Editing a minibinder against an SRPBCC family protein

An aspartate in a loop of the target stood out at this site, hydrogen bonding with the binder's backbone where one of the binder's helices began. The target was an SRPBCC family protein from Pseudomonadota, possibly a single domain of it, and the binder had 82 residues.

Target sequence: MALFETAARFDAPAPLVWSYVSWDGMPKLVEGGFFTSADFPAGPEIRPGALRRLSTPDGSFTERLEDYRAADFTYRYRMVDTGPFPLTDYEGIVAVTPAGSGCCLKFGHSATLIGLSAAEWETGWLAIEASVFDFIRRQTGG

Starting binder sequence: MSPYEELRKKLEELKKEYPEEWEYLKYPTKFLRRIIKYFKKRIEETDDEEEKRYYSELIEAAYQFMIRLAKARIEKKKEEKK

Structure prediction before any mutation:
């Protein structure tokens, strides 16, 4: 079940790209200037039920880890506090797949939107994810 | 016409079409403004015209999104006054 899915190819190997998008790798994205802070309200342990809180100037949102498979470079999560976003029932997946000497990073999610069409949401959300892809590409050399 | 000039014209058109929403771009859009700033910096740093066009299209998409978020907020405020 994926309502919206994006992907980007990288020359860098999967473990390096994974280090920017893994559950505990989020602090690297704060360094990119996209979030003002990131923390783990239920502690640092990475297991189902873990909480990750990301802050923006518009407010914070909190994610709960549902399934974490680090050896496969993938996890599923949901937003338990949607913060500034006009949605409910957000469920997401992050996956990095090796491809030759490089990899492919995929973000996927589904959500119930409030006051926006799917097309409006997807267009705007793509801009956010594209900035993350571009930042990671610059940090990893390709 | 450069990708930057095309973007400026499109933004001027959006402002004329959605003047009330344009005033509300501060709400809840500060995160998207950081994204826009990031892409503007990328445009300044690259010599590749295709990259400039790509980043410009993403900036336009971010503005479109901000306008839609502003419309939803304006409608919510009107409902709360009833």
């Amino acid at each position: 079940m994926a309502l919206f899915e994006t992907a980007a190819r990288f020359d860098a190997p999967a473990p390096l790209v994974w280090s920017y998008v893994s559950w505990d790798g989020m602090p690297k994205l704060v360094e990119g200037g996209f979030f003002t802070s990131a923390d783990f309200p239920a502690g640092p342990e990475i297991r189902p039920g873990a909480l990750r809180r990301l802050s923006t100037p518009d407010g914070s949102f909190t994610e709960r880890l549902e399934d974490y498979r680090a050896a496969d470079f993938t996890y599923r999560y949901r937003m338990v506090d949607t913060g500034p976003f006009p949605l409910t029932d957000y469920e997401g997946i992050v996956a990095v797949t090796p491809a030759g000497s490089g990899c492919c990073l995929k973000f996927g999610h589904s959500a119930t939107l409030i006051g926006l069409s799917a097309a409006e949401w997807e267009t705007g959300w793509l801009a956010i994810e594209a900035s993350v892809f571009d930042f990671i590409r610059r940090q990893t050399g390709g | 016409m450069s990708p930057y000039e095309e973007l400026r014209k499109k933004l001027e058109e959006l402002k004329k079409e959605y003047p009330e929403e344009w005033e509300y771009l501060k709400y809840p859009t500060k995160f998207l403004r950081r994204i826009i700033k990031y892409f503007k910096k990328r445009i300044e740093e690259t010599d590749d015209e295709e990259e400039k066009r790509y980043y410009s299209e993403l900036i336009e998409a971010a503005y479109q999104f901000m306008i839609r978020l502003a419309k939803a907020r304006i409608e919510k405020k009107k409902e709360e006054k009833k």

Every structure and outcome here came from a computer prediction, not from a laboratory measurement.

That aspartate was the target's D58. The binder's third helix ran from it along a target helix bearing I128, S131 and D134, while its fourth helix reached the target's E120, W121 and P86. Each trial edited the current lead, the best design up to that point, which at first was the starting binder.

Trial 1. The edit R42D reversed a charge in the binder's third helix. The arginine had formed a salt bridge with the target's D134 and rested against R138, despite their like charges. Compared with the current lead, the variant showed a loss of predicted affinity. It had no reliable modelled placement, so its contacts were unknown, but an aspartate would give up the salt bridge and probably repel D134.

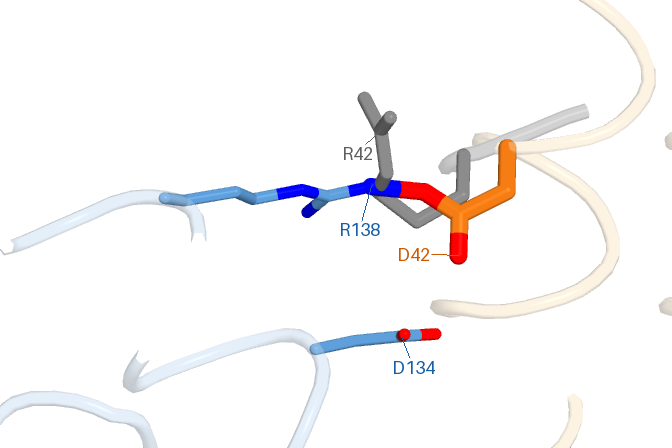
R42D near the target's D134 and R138, with the old side chain in gray, the new one in orange and target residues in blue. In every panel, a dashed line is a polar contact in that particular model; only those that persist from model to model count as bonds in the text.

Trial 2. F39Q put a polar amide in place of a third-helix ring that lay against the target's A130 and S131. The binder bearing it underperformed the current lead in the prediction, and its position on the target was uncertain. Small residues like these leave a flat patch on a helix, which a broad ring probably covered better than glutamine could.

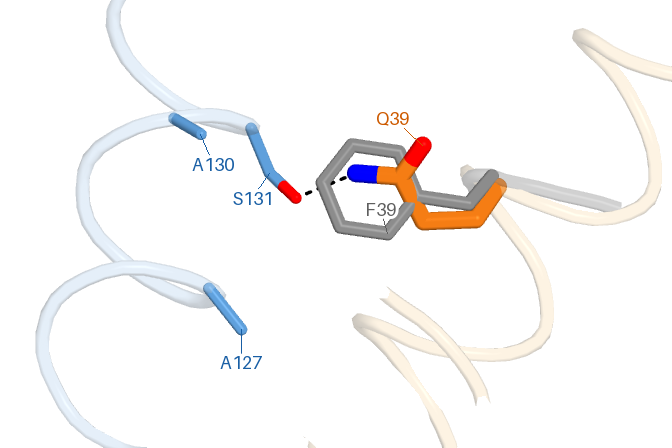
F39Q with the target's A127, A130 and S131.

Trial 3. K30D and F65N were made together. The binder's K30 had touched the target's P57 and hydrogen bonded to D58 through the backbone, while F65, in the fourth helix, had leaned on W121 and G124. Following these edits, the binder was predicted to bind far less tightly, and no dependable complex emerged. A negative charge near D58 and the removal of a nonpolar ring were both plausible causes.

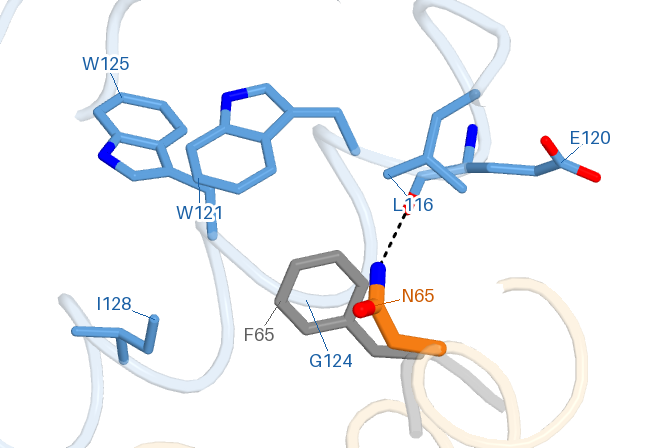
F65N with the target's W121, G124 and neighbouring residues.

Trial 4. L32F enlarged a third-helix side chain that sat against the target's I128. The edit appeared to compromise predicted binding severely. With no trustworthy structure, the cause could only be inferred: a wide, rigid ring may not have fitted the space beside I128, even though it kept the position nonpolar.

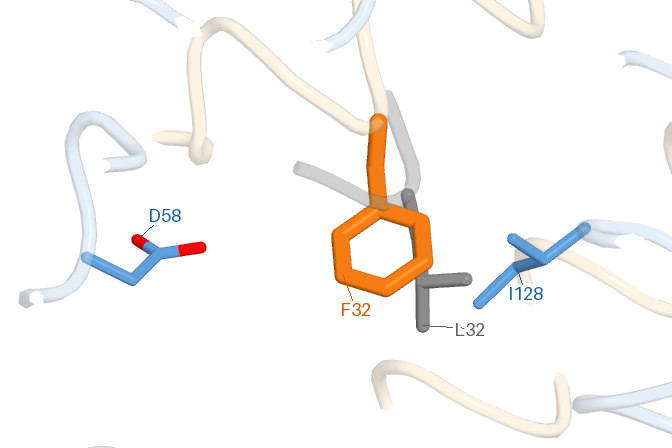
L32F with the target's D58 and I128.

Trial 5. This trial combined K30R, Y38F and F65A. The binder's K30 had lain by the target's P57 and D58, and F65 by W121 and G124. Its Y38 had nestled against S131, D134 and F135, hydrogen bonding to D134 and the F135 backbone. The computed effect on binding was strongly negative, and the variant could not be placed with confidence. K30R preserved a charge, whereas the other edits removed a hydroxyl and a ring, but this trial could not apportion the loss.

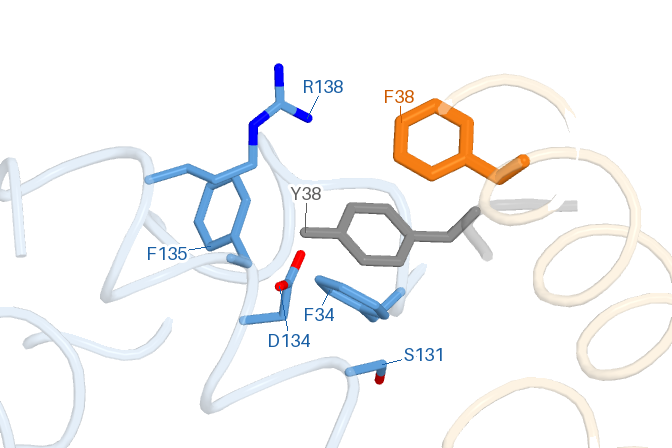
Y38F laid onto the earlier design's pose, with the target's S131, D134 and F135.

Trial 6. R34L and R42F exchanged two binder arginines for nonpolar residues. R34 had hydrogen bonded to the backbone of the target's G33 and touched P57, and R42 had paired with D134 beside R138. Against the current lead, this binder showed a large drop in predicted affinity. Its binding mode was unresolved. Neither new side chain could donate a hydrogen bond, so either edit may have left a polar target group without its partner.

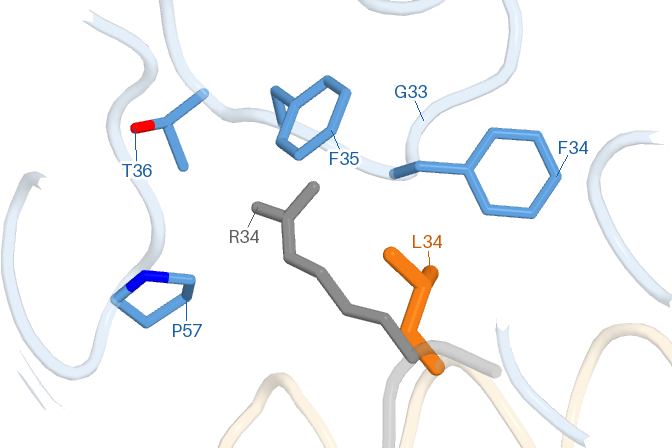
R34L laid onto the earlier design's pose, with the target's G33, F34 and P57.

Trial 7. F65W gave the binder a larger ring where phenylalanine had met the target's W121 and G124. The variant fared worse than the current lead in modelled binding and lacked a convincing pose. Glycine leaves a hollow on a helix surface, and this one may have suited phenylalanine's size and shape better than tryptophan's.

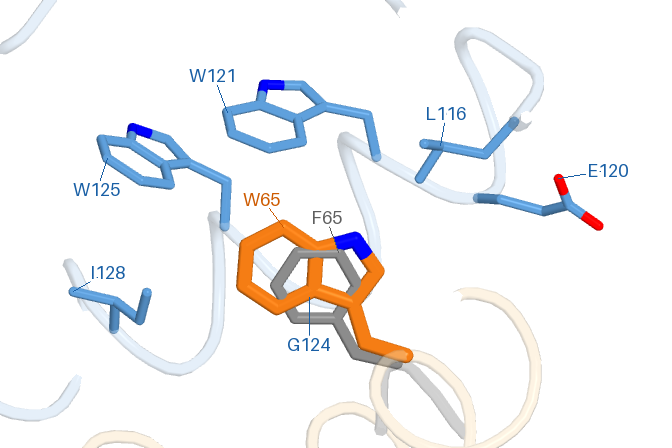
F65W with the target's W121, G124 and surrounding residues.

Trial 8. L58Y and R68K both altered the binder's fourth helix. L58 had touched the target's A130, and R68 had formed a salt bridge with E120. With these edits, the binder was expected to bind more tightly, and it became the current lead. Y58 spread across the target's L126, A127 and A130, while K68 still touched E120 but without the salt bridge. Elsewhere, the binder's F31 reached the target's F85, and F65 reached L116. The tyrosine's wider coverage was a plausible source of the gain, although neither edit was tested alone.

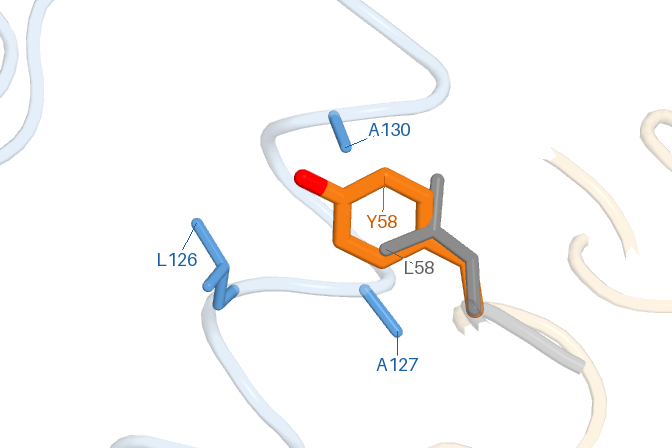
L58Y with the target's L126, A127 and A130.

Trial 9. A61L lengthened a fourth-helix residue that had only grazed the target's T123, G124 and A127. The edit appeared neutral for predicted binding and was not kept. The leucine settled against T123 and the binder's A72 met the target's G115, but the recently gained contacts with F85 and L116 disappeared. These changes may have cancelled out.

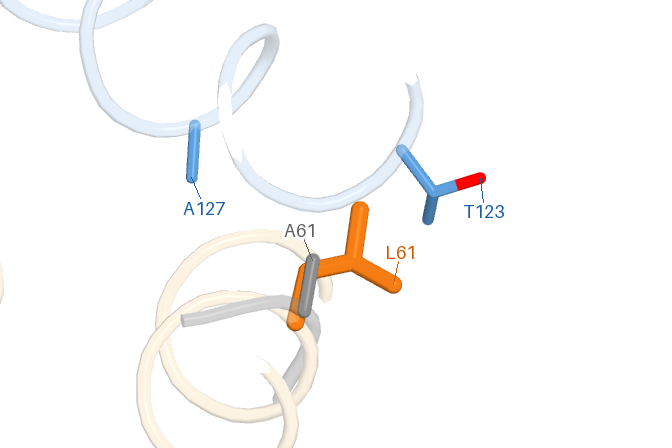
A61L with the target's T123 and A127.

Trial 10. A61Q tried a polar side chain in place of the same alanine, which had sat just at the edge of contact with the target's T123, G124 and A127. Its computed effect on binding was neutral, so the current lead stood. The glutamine touched T123 and hydrogen bonded to its backbone. A new hydrogen bond often yields little when it merely replaces one to water, which may have been the case here.

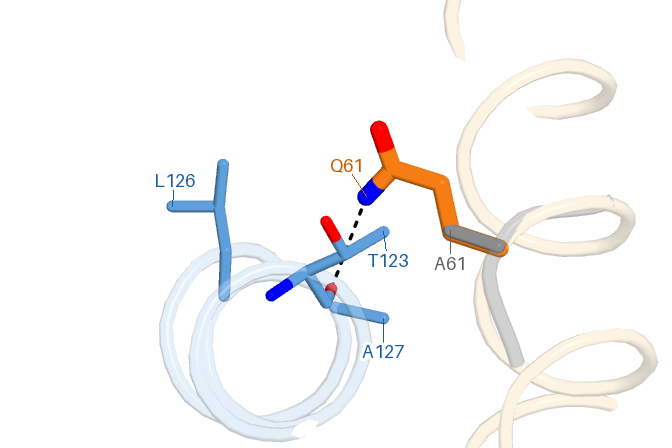
A61Q with the target's T123, L126 and A127.

Trial 11. Y38F, now on its own, removed only a hydroxyl from the binder. In the current lead, this tyrosine contacted the target's F34, S131, D134 and F135 and hydrogen bonded to D134 and the F135 backbone. Relative to that design, the variant lost a great deal of predicted affinity and had no well-defined placement. Since the ring remained, the hydroxyl's hydrogen bonding was probably crucial, and its removal may have been enough to explain trial 5.

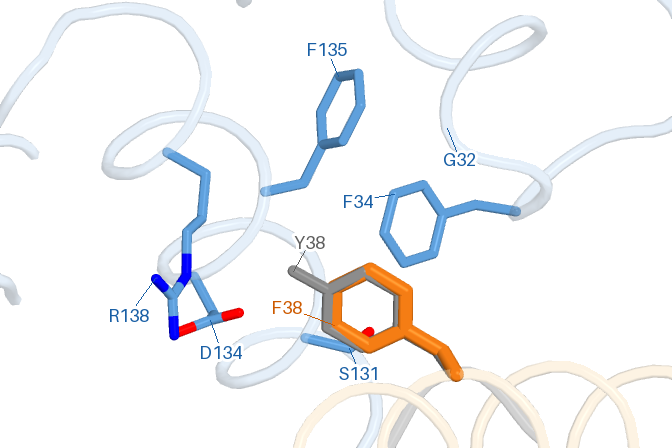
Y38F with the target's F34, S131, D134 and F135.

Trial 12. F65D put a negative charge where the binder's ring had lain against the target's L116, W121 and G124. The binder bearing it fell short of the current lead in the prediction. It shifted on the target, leaving D65 against T123. The binder's L25 now touched E120 and its Y27 touched P84 and P86, but K30 lost its backbone bond to D58, and F31 left the target's F35 and T56. A small, charged side chain probably could not fill the hollow, consistent with the other replacements at this position.

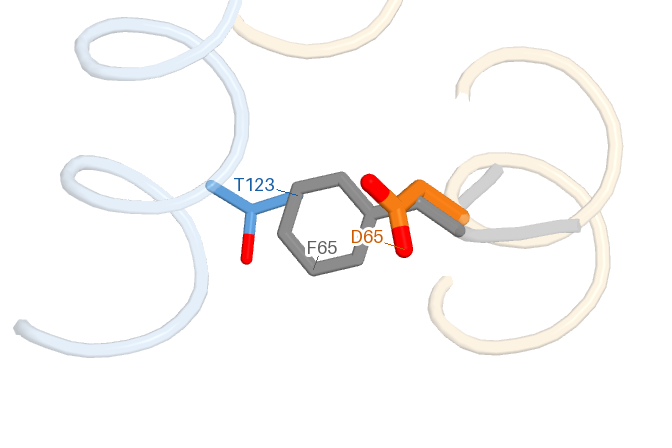
F65D with the target's T123, the old binder laid onto the new pose.

Trial 13. I35V, A61L and A72M were introduced together. The binder's I35 had contacted the target's F34, I128 and S131, while A61 had just brushed T123, G124 and A127, and A72 had skimmed G115. The combination appeared to boost predicted binding and became the current lead. V35 sat against A127 and I128, L61 against T123, and M72 stretched over P86, G115 and L116. The binder's K68 also reached L116. Because A61L alone had been neutral, the gain more likely came from methionine covering the target's loops, a better fit of valine, or the edits acting together.

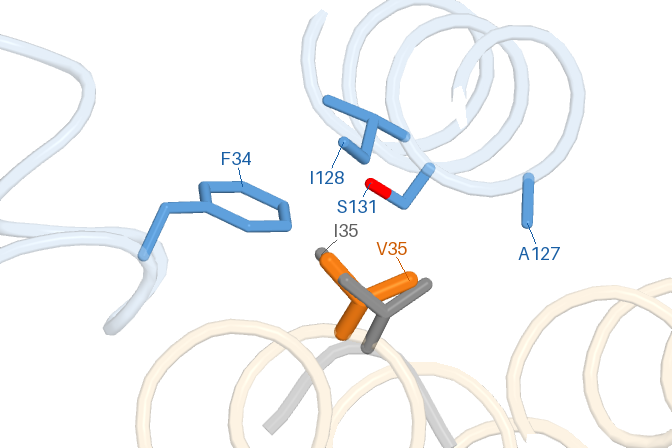
I35V with the target's F34, A127, I128 and S131.

Trial 14. E45K reversed a third-helix charge that had paired with the target's R138, and L69Q made polar a fourth-helix residue that had rested on P86. The modelled effect on binding was sharply negative, with no credible arrangement of the complex. Lysine could have repelled R138, and glutamine could have been a poorer partner for the proline ring, but the two effects were not separated.

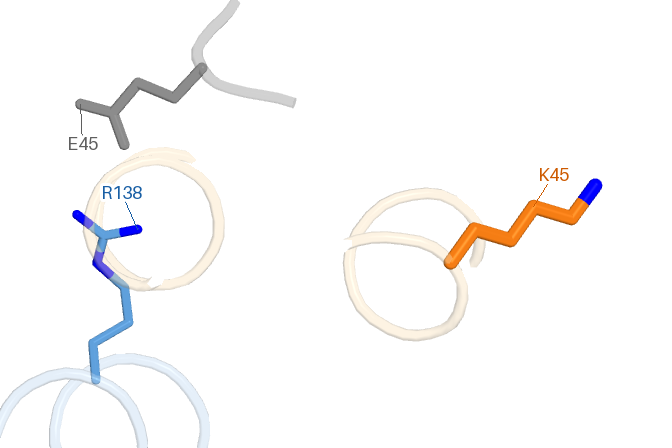
E45K laid onto the earlier design's pose, with the target's R138.

Trial 15. L61F and M72Y brought aromatic rings into the binder's fourth helix, where L61 had touched the target's T123 and M72 had covered P86, G115 and L116. Compared with the current lead, the variant showed a steep loss of predicted affinity. Its pose was uncertain. One or both rings may have been too bulky or stiff for places that had accepted more flexible chains.

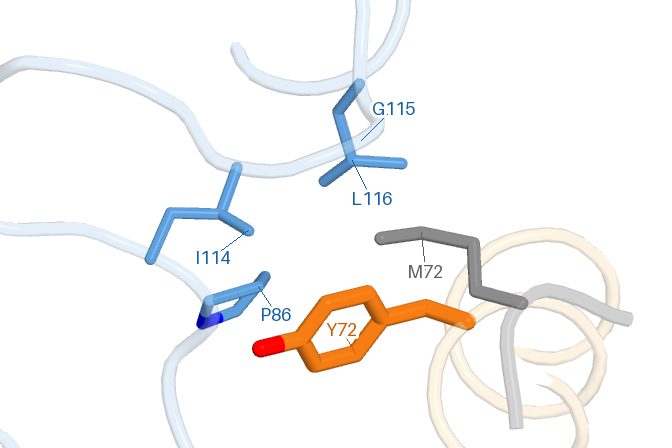
M72Y with the target's P86, I114, G115 and L116.

Trial 16. F39V kept the binder's position nonpolar but shortened the side chain that had lain on the target's A130 and S131. This binder performed far below the current lead in the prediction and could not be positioned reliably. Together with F39Q, it suggested that the ring's reach and flat face mattered, beyond nonpolar character alone. Valine is also less comfortable in a helix, which may have added to the loss.

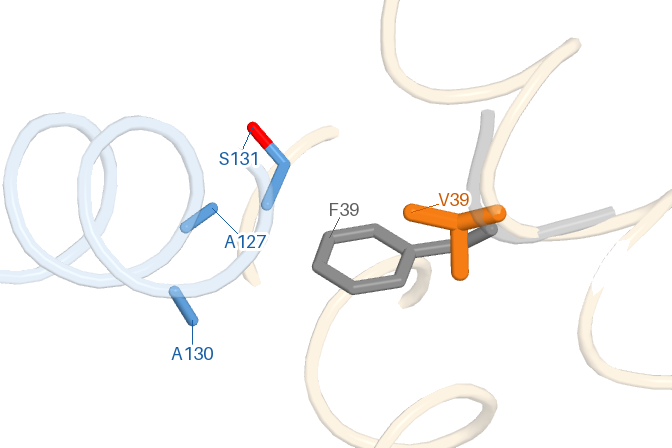
F39V laid onto the earlier design's pose, with the target's A127, A130 and S131.

Trial 17. L32M swapped the binder's branched leucine, next to the target's I128, for an unbranched chain. After this edit, the binder was predicted to hold the target more tightly, and it became the current lead. M32 kept the I128 contact and extended to G124, although the binder's F65 no longer touched L116. Set beside L32F, this suggested a narrow space that a slender, flexible chain could enter and a ring could not.

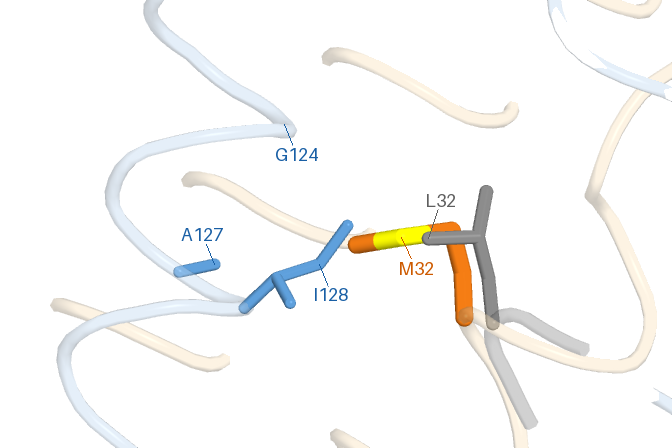
L32M with the target's G124, A127 and I128.

Trial 18. V35F, Y38H and R42H changed successive turns of the binder's third helix. V35 had touched the target's A127 and I128, Y38 had made its hydrogen bonds to D134 and the F135 backbone, and R42 by now lay against R138 without its earlier salt bridge. The edits appeared to damage predicted binding badly, leaving no dependable structure. Histidine probably could not reach as far as the tyrosine hydroxyl, and phenylalanine may have crowded I128, but no single edit could be blamed.

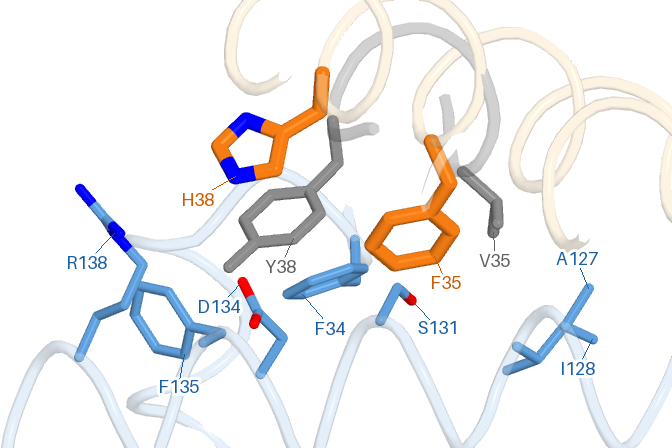
Y38H and V35F laid onto the earlier design's pose, with the target's A127, I128, D134 and F135.

Trial 19. V35E, Y38W and Y55K were combined. The binder's V35 had lain on the target's A127 and I128, while Y38 and the fourth helix's Y55 had both touched and hydrogen bonded to D134. The predicted effect on binding was heavily negative, and the placement was again uncertain. The edits removed both hydroxyls from D134 and set a charge against a nonpolar patch. Any of these changes could have outweighed an attraction between lysine and D134.

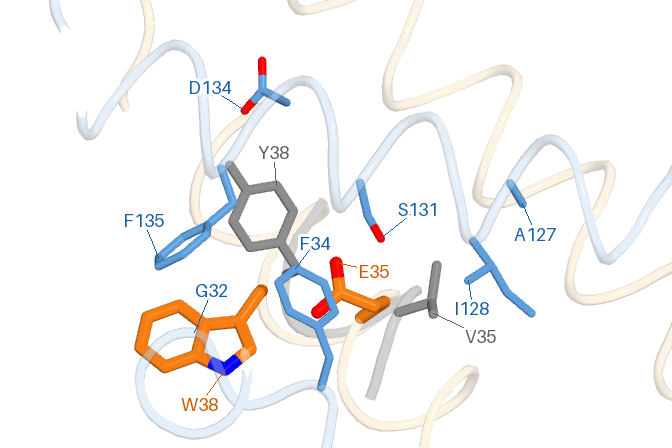
Y38W and V35E laid onto the earlier design's pose, with the target's A127, I128, D134 and F135.

The best design overall was the one from trial 17, carrying L32M, I35V, L58Y, A61L, R68K and A72M. It was predicted to bind far better than the starting binder, with a confidently modelled interface in which K68 formed a salt bridge with the target's E120.

Final binder sequence: MSPYEELRKKLEELKKEYPEEWEYLKYPTKFMRRVIKYFKKRIEETDDEEEKRYYSEYIELAYQFMIKLAKMRIEKKKEEKK

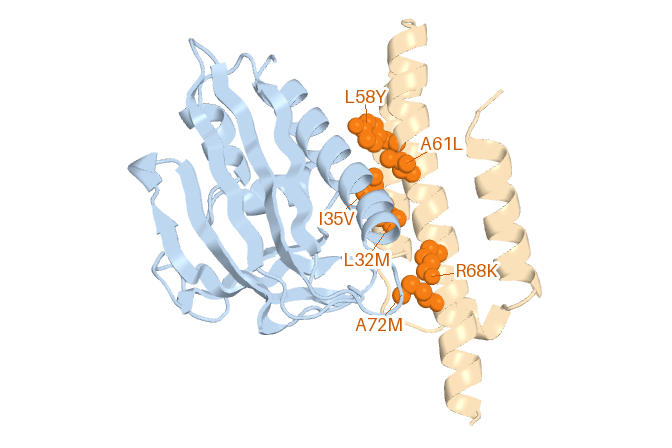
The final complex, with the target in pale blue, the binder in pale orange and the side chains that differ from the start as orange spheres.

For this target, the predictions favored polar anchors on either side of a closely fitted nonpolar surface. At one end, the binder's backbone at positions 29 to 31 bonded to the target's D58, with F31 against the target's F34, F35, T56 and I128 and R34 bonding to the G33 backbone. These features persisted, though none was tested alone. At the other end, the binder's Y38 and Y55 engaged D134, and the evidence for keeping the Y38 hydroxyl was especially clear.

Between and beside those anchors, the predictions favored phenylalanine at binder positions 39 and 65, over the target's A130 and G124 respectively, and a flexible methionine at 32, beside I128. Valine at 35, tyrosine at 58, lysine at 68 and methionine at 72 belonged to favorable combinations, while position 61 accepted alanine, leucine or glutamine about equally.

The predictions disfavored a ring at binder position 32, an aspartate at 42, and every replacement tried at 38, 39 and 65. Less certainly, because the edits came in groups, they argued against rings at 35, 61 and 72, acidic residues at 30 and 35, and a positive charge at 45, facing the target's R138.